# A nanobody against a rhodanese-like domain

The target is a rhodanese-like domain-containing protein from a Chitinophagales bacterium, and the binder is a nanobody.

Target sequence: MNTMIPSITLHELKNLLEKDHEKVLLIDVRSKEEFETQHIPGAVNIPASELKELEQNSTERKTIVTICNHGGNRSQNAAQAFRDSGAKNSHYLEGGTAGWFDQETKVSSIH

Starting nanobody: QVQLQESGGGLVQPGGSLRLSCAASGTTKKILLLGWYRQAPGKERELVASIFLDGTAKYAESVEGRFTISRDNVKNTLYLQMNSLKPEDTAMYYCRDELSGSWGQGTQVTVSS

Backbone model:
Amino acid sequence: MNTMIPSITLHELKNLLEKDHEKVLLIDVRSKEEFETQHIPGAVNIPASELKELEQNSTERKTIVTICNHGGNRSQNAAQAFRDSGAKNSHYLEGGTAGWFDQETKVSSIH
Amino acid sequence: QVQLQESGGGLVQPGGSLRLSCAASGTTKKILLLGWYRQAPGKERELVASIFLDGTAKYAESVEGRFTISRDNVKNTLYLQMNSLKPEDTAMYYCRDELSGSWGQGTQVTVSS
């Protein structure tokens, strides 16, 4: 029916992680190979093809952020799948993994 | 839907060990994130350890190095190996499916000094 999928920006995600990292789940839906090459710290890898194998009785206790390379279809479809299962706090990450690491190089001086 | 049942609690001397188990039933699918919590008398329930489907684990500072969380994804069973137990580890221990919010009934661990 409705396919409007809420997103979260890189800035919003960083704020959430700083404020309440225990309530945020970062789910990287790319292939294992893409994940192992480079992924956002703290993310866990559940390739999009395997999402149907997860228990479907989810709630909005956690904010789920789905991640792919650039915030494209894989992450958008994954966020919708989590929302359909009851996790109404599911969002896809705008800019994805590439966007995250572009931001990191821009602010590398804070390390 | 997901039903959780803890076991393995008991009375143990300081320095001793216990292994807790939590059997998940009511599903044949994989559970993404499972956790162990504890509640000592007069205190709030607190997270002890959590483990993702891929085996990545996190621990509360107070138990790191002494407790080991693990899971068997074939049996849908969660474990907590507790070594070097201290009186302050005395609590009711609960397992939780973190996405569904389901709790087990709890198992008592008592470390008598």

The site combines a hydrophobic patch (target L25, V44 and I46) with a polar stretch running from E53 to K62. The nanobody's CDR1 meets the acidic beginning of that stretch and CDR3 its far end, while CDR1 and CDR2 cover the patch. Numbering is sequential along each chain and follows no antibody scheme.

All structures and outcomes here come from computation, and none from experiment. Each round modifies the best design so far and is compared with it.

## Round 1: F52->L + T56->S

In CDR2, F52->L + T56->S is predicted to leave binding about unchanged. Leucine only grazes target L25 and V44, where the phenyl ring was packed, and neither residue at binder position 56 makes steady contact. The starting design stays.

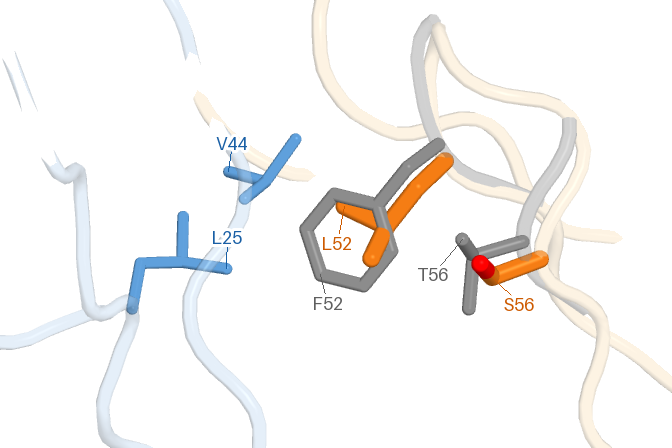
F52->L + T56->S near target L25 and V44, with old side chains gray, new ones orange and target residues blue. The close-ups each come from a single predicted structure, whose polar contacts are dashed; only those that persist from model to model count as bonds in the text.

## Round 2: L32->N + S100->R

L32->N + S100->R, in CDR1 and CDR3, is predicted to be severely damaging. Binder L32 rested on target I46 and binder S100 on target N57, but the variant cannot be placed reliably. A polar amide may suit isoleucine poorly, although the two effects cannot be separated here.

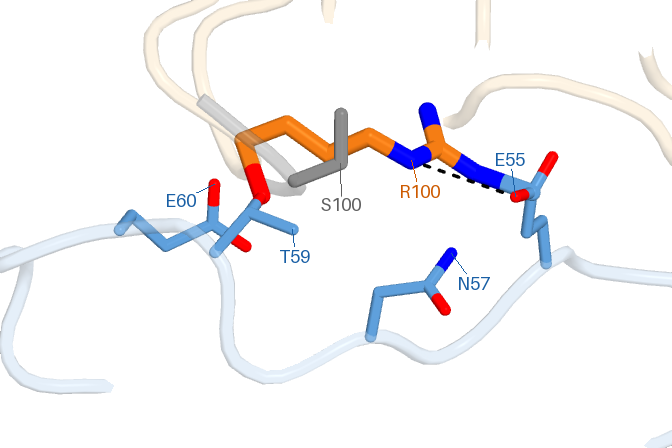
S100->R beside target E55, N57, T59 and E60.

## Round 3: K30->I + L99->M

K30->I + L99->M, again in CDR1 and CDR3, is predicted to weaken binding. Isoleucine keeps the backbone hydrogen bonds to target E53 and E55 but cannot form the lysine's salt bridge with E53. Methionine retains target L25 and T59 while losing K62. Either loss could contribute.

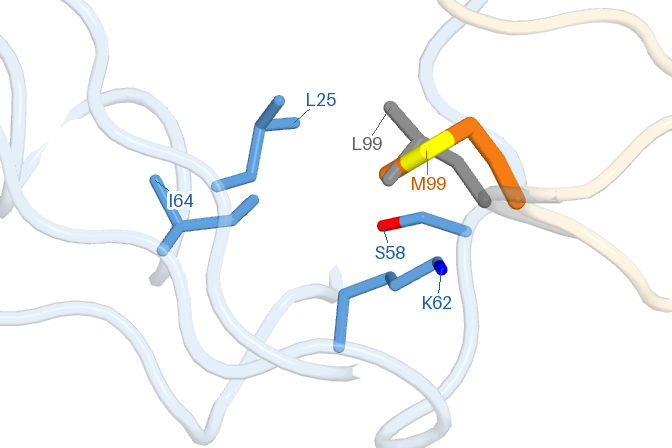
L99->M among target L25, S58, K62 and I64.

## Round 4: L99->M + G101->S

The CDR3 pair L99->M + G101->S is predicted to strengthen binding. Binder residue 99 leaves target L25 and K62, packs against E60 and extends its hydrogen bonding from T59 to S58 and E60. The new serine bonds to target T59, whereas glycine merely brushed R61.

Binder E98 loses its salt bridge with target R61, but binder R96 also escapes that like charge. Closer pairing with the target loop probably explains the gain. Both substitutions are carried forward.

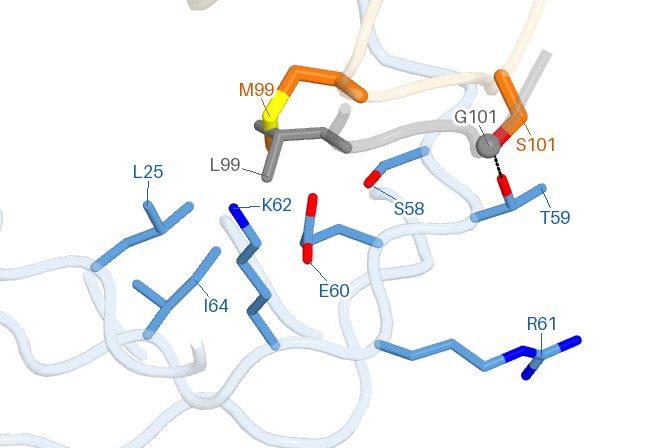
L99->M + G101->S with target S58, T59, E60 and R61.

## Round 5: T27->S + F52->T

Weaker binding is predicted for T27->S + F52->T, in CDR1 and CDR2. Serine preserves the hydrogen bond to target E55, while threonine touches target V44 but no longer L25. Reduced cover of the hydrophobic patch is a possible cause.

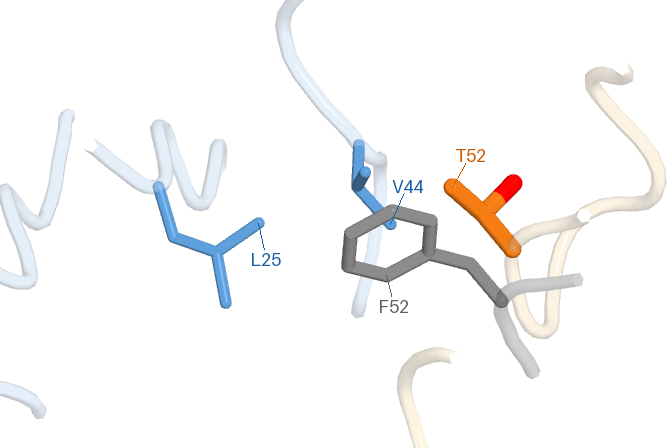
F52->T near target L25 and V44.

## Round 6: L53->M

L53->M in CDR2 is predicted to be damaging. Methionine keeps the leucine's contact with target I46 and adds L54. Elsewhere, binder K29 loses a hydrogen bond to the target K52 backbone, and binder M99 loses contacts with target S58 and E60. The local gain apparently disturbs the other loops.

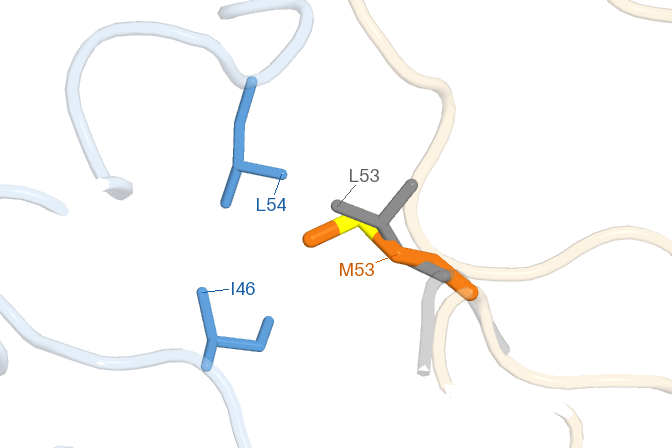
L53->M beside target I46 and L54.

## Round 7: F52->L + M99->L

Combining F52->L with the reversion M99->L is predicted to weaken binding. Binder L52 reaches target V44 but not L25. Binder L99 returns to target L25 and K62, giving up hydrogen bonds to S58 and E60. Contacts also disappear in CDR1 and CDR2, suggesting that the cost is spread across the interface.

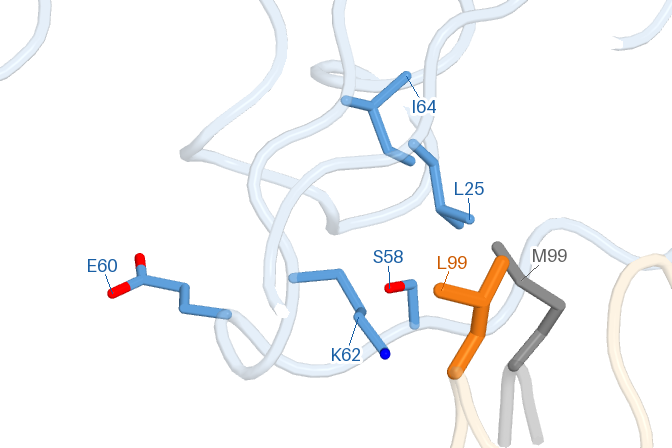
M99->L among target L25, S58, E60, K62 and I64.

## Round 8: M99->N

M99->N in CDR3 is predicted to weaken binding sharply. Asparagine only packs against target T59, and the hydrogen bonds to target S58, T59 and E60 vanish. Those bonds used the binder's backbone, so methionine's longer, nonpolar side chain probably helps position the loop.

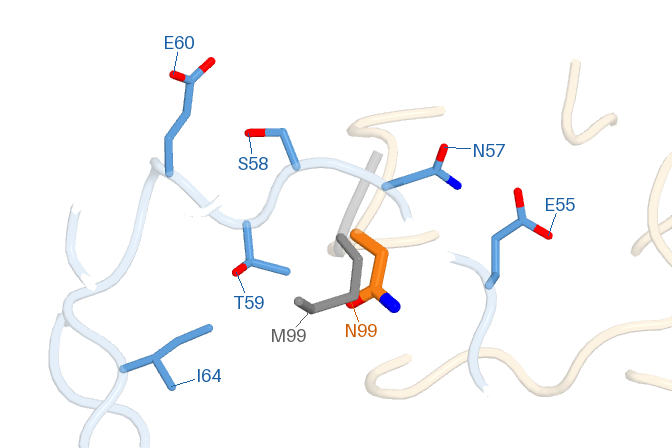
M99->N near target S58, T59, E60 and I64.

## Round 9: S100->R

On its own, S100->R in CDR3 is predicted to be tolerated, without benefit, and is not kept. A hydrogen bond to the target Q56 backbone replaces one to T59, and binder S101 also lets go of T59. This tolerance points toward L32->N as the problem in round 2, though the background differs.

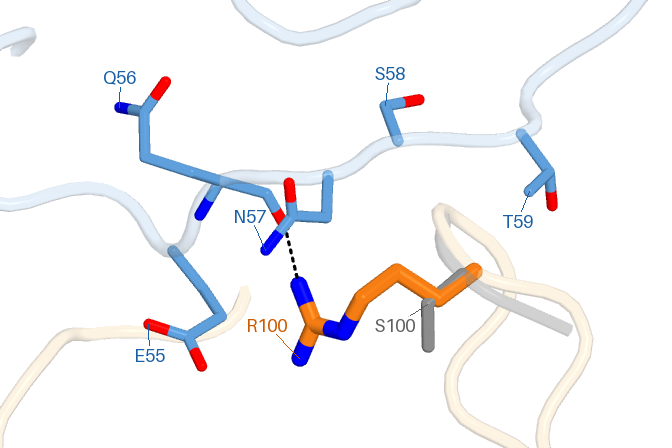
S100->R beside target Q56, N57, S58 and T59.

## Round 10: M99->K

A large loss of binding is predicted for M99->K in CDR3. No dependable binding geometry emerges to replace methionine's hold on target S58 to E60. Lysine is similarly long and flexible, so length alone seems insufficient, and its charge may be unwelcome.

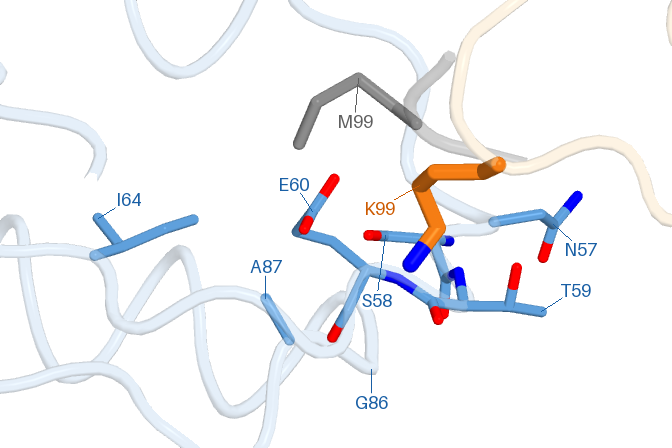
M99->K, laid onto the earlier design's pose, near target S58, T59, E60 and I64.

## Round 11: L32->W + T56->M

L32->W + T56->M, in CDR1 and CDR2, is predicted to be strongly damaging. Binder L32 lay against target I46 and F82, whereas tryptophan touches I46 and E50. Methionine only skims target V44, on which threonine packed. The nanobody shifts, suggesting that the added bulk does not fit the original arrangement.

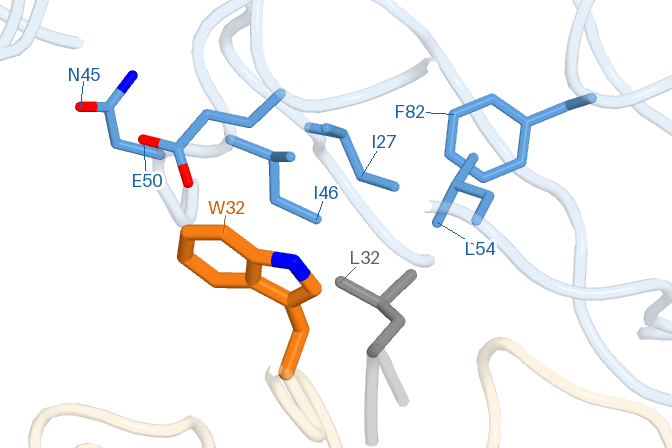
L32->W with target I46, E50, L54 and F82.

## Round 12: K29->E + E98->T

With K29->E + E98->T, in CDR1 and CDR3, predicted binding falls steeply. The variant has no convincing placement. Binder K29 bonded to the target K52 backbone and lay along E53, L54 and E55, while binder E98 scarcely touched the target. Repulsion between glutamates is a plausible cause, though it is not isolated.

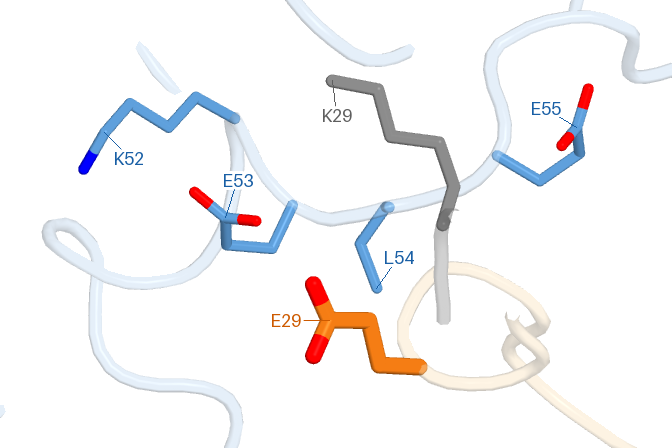
K29->E, laid onto the earlier design's pose, beside target K52, E53, L54 and E55.

## Round 13: D54->N

D54->N in CDR2 is predicted to be advantageous. Asparagine keeps the hydrogen bond to the target N45 backbone and packs on I46 instead of V44. Binder F52 loses target L25, and binder L53 eases off I46. A neutral amide probably costs less to bury beside this hydrophobic patch than a carboxylate does. This becomes the best design so far.

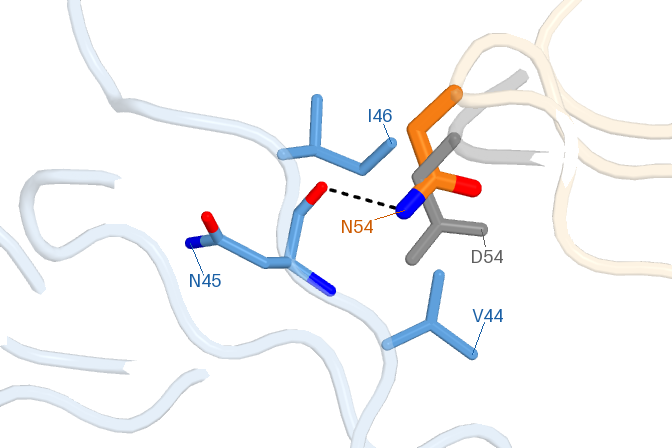
D54->N against target V44, N45 and I46.

## Round 14: S101->Q

S101->Q in CDR3 is predicted to weaken binding. Glutamine still hydrogen bonds to target T59, now through that residue's backbone. The contacts hardly explain the loss, although a longer side chain generally costs more to immobilize.

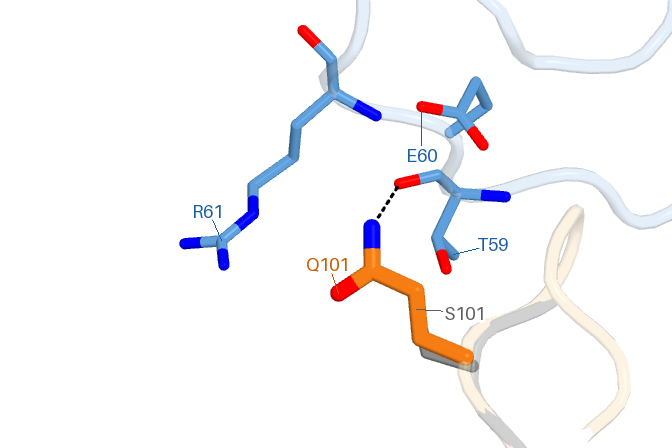
S101->Q near target T59, E60 and R61.

## Round 15: K29->N + F52->W

Predicted binding declines with K29->N + F52->W, in CDR1 and CDR2. Tryptophan extends the packing from target V44 to L25 and I27. Asparagine, however, loses the hydrogen bond to the target K52 backbone, and binder K30 loses its salt bridge with target E53. These polar losses may outweigh the broader packing.

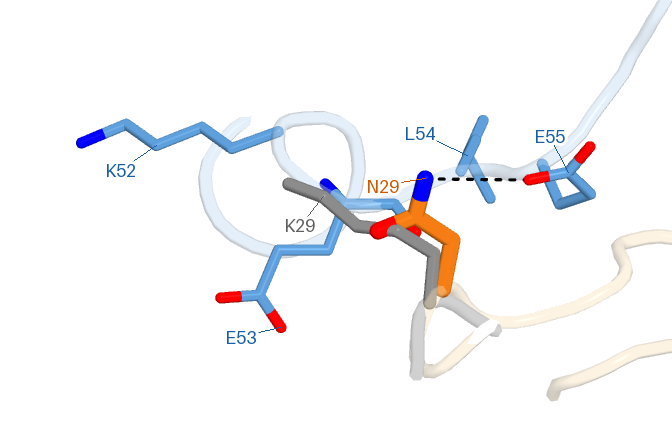
K29->N beside target K52, E53, L54 and E55.

## Round 16: F52->L

Alone, F52->L in CDR2 is predicted to weaken binding greatly. Leucine still touches target V44, but binder T56 loses that contact and binder M99 loses hydrogen bonds to target S58 and E60. The phenyl ring may support the arrangement reached since round 1, when leucine was tolerated alongside T56->S.

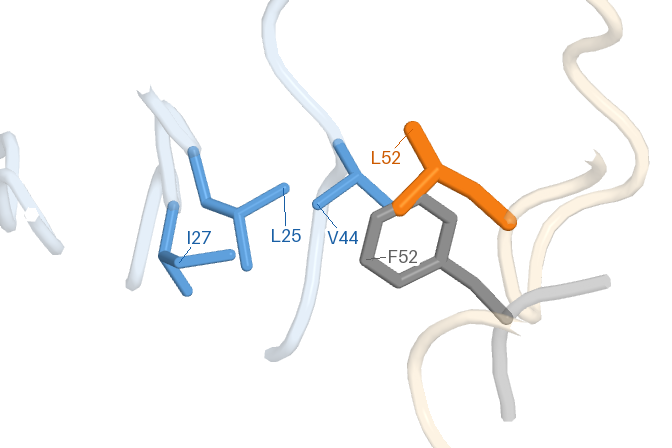
F52->L near target L25, I27 and V44.

## Round 17: N54->L

N54->L in CDR2 is predicted to be highly damaging. Leucine cannot make the amide's hydrogen bond to the target N45 backbone, and it moves from I46 to P47 and E50. Binder K30 also switches its salt bridge from target E53 to E50. Neutrality alone seems insufficient: aspartate and asparagine both supplied a polar anchor.

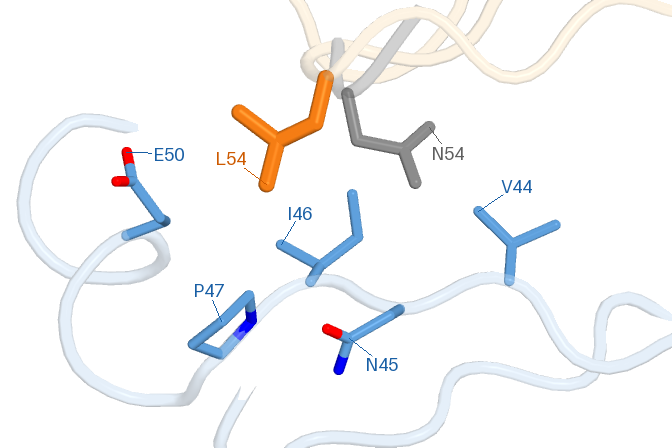
N54->L with target N45, I46, P47 and E50.

## Round 18: L53->F + S100->L

L53->F + S100->L, in CDR2 and CDR3, is predicted to weaken binding. Phenylalanine packs on target L54, which leucine only grazed. Binder L100 rests on target N57 and S58, and its backbone bonds to R61 instead of T59. Meanwhile, binder N54 loses target I46, and binder M99 loses bonds to target S58 and E60. The new packing apparently fails to compensate.

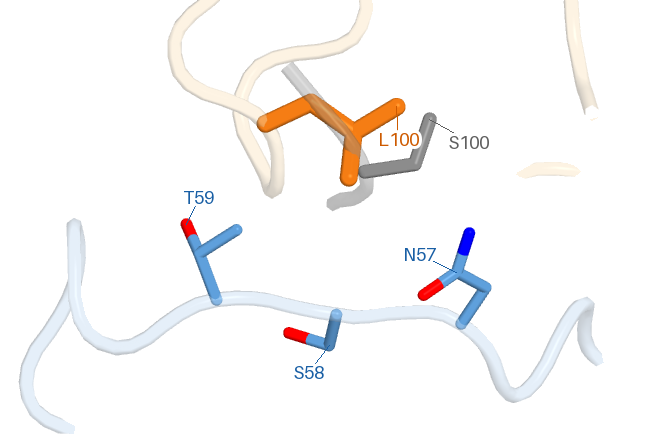
S100->L beside target N57, S58 and T59.

## The resulting design

The best design overall comes from round 13 and carries D54->N + L99->M + G101->S. It is predicted to bind far more strongly than the starting nanobody, with a confidently modelled interface.

Final nanobody: QVQLQESGGGLVQPGGSLRLSCAASGTTKKILLLGWYRQAPGKERELVASIFLNGTAKYAESVEGRFTISRDNVKNTLYLQMNSLKPEDTAMYYCRDEMSSSWGQGTQVTVSS

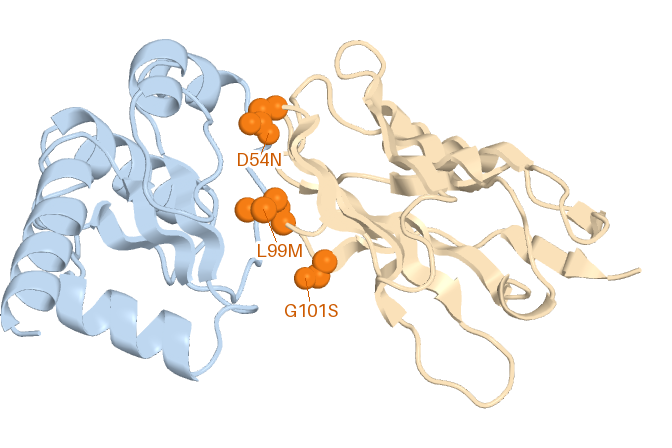
The final complex, with the target pale blue, the binder pale orange and side chains that differ from the start as orange spheres.

## What this target wants

Along target K52 to E55, the predictions favor lysines at binder positions 29 and 30, which supply hydrogen bonds and a salt bridge, with T27 bonding to target E55. On the hydrophobic patch, they favor binder L32 against target I46 and F82, binder F52 and T56 against target V44, and leucine at binder position 53. Binder position 54 does best with a neutral amide that bonds to the target N45 backbone.

Along target S58 to E60, the predictions favor methionine at binder position 99 and a small hydroxyl side chain at 101, while position 100 also accepts arginine.

They disfavor asparagine or lysine at binder position 99, and leucine at 52 or 54 in the final design. Replacing the CDR1 lysines or L32 also looks risky, although those substitutions were tried only in pairs. Extra packing is generally not favored when it costs hydrogen bonds elsewhere.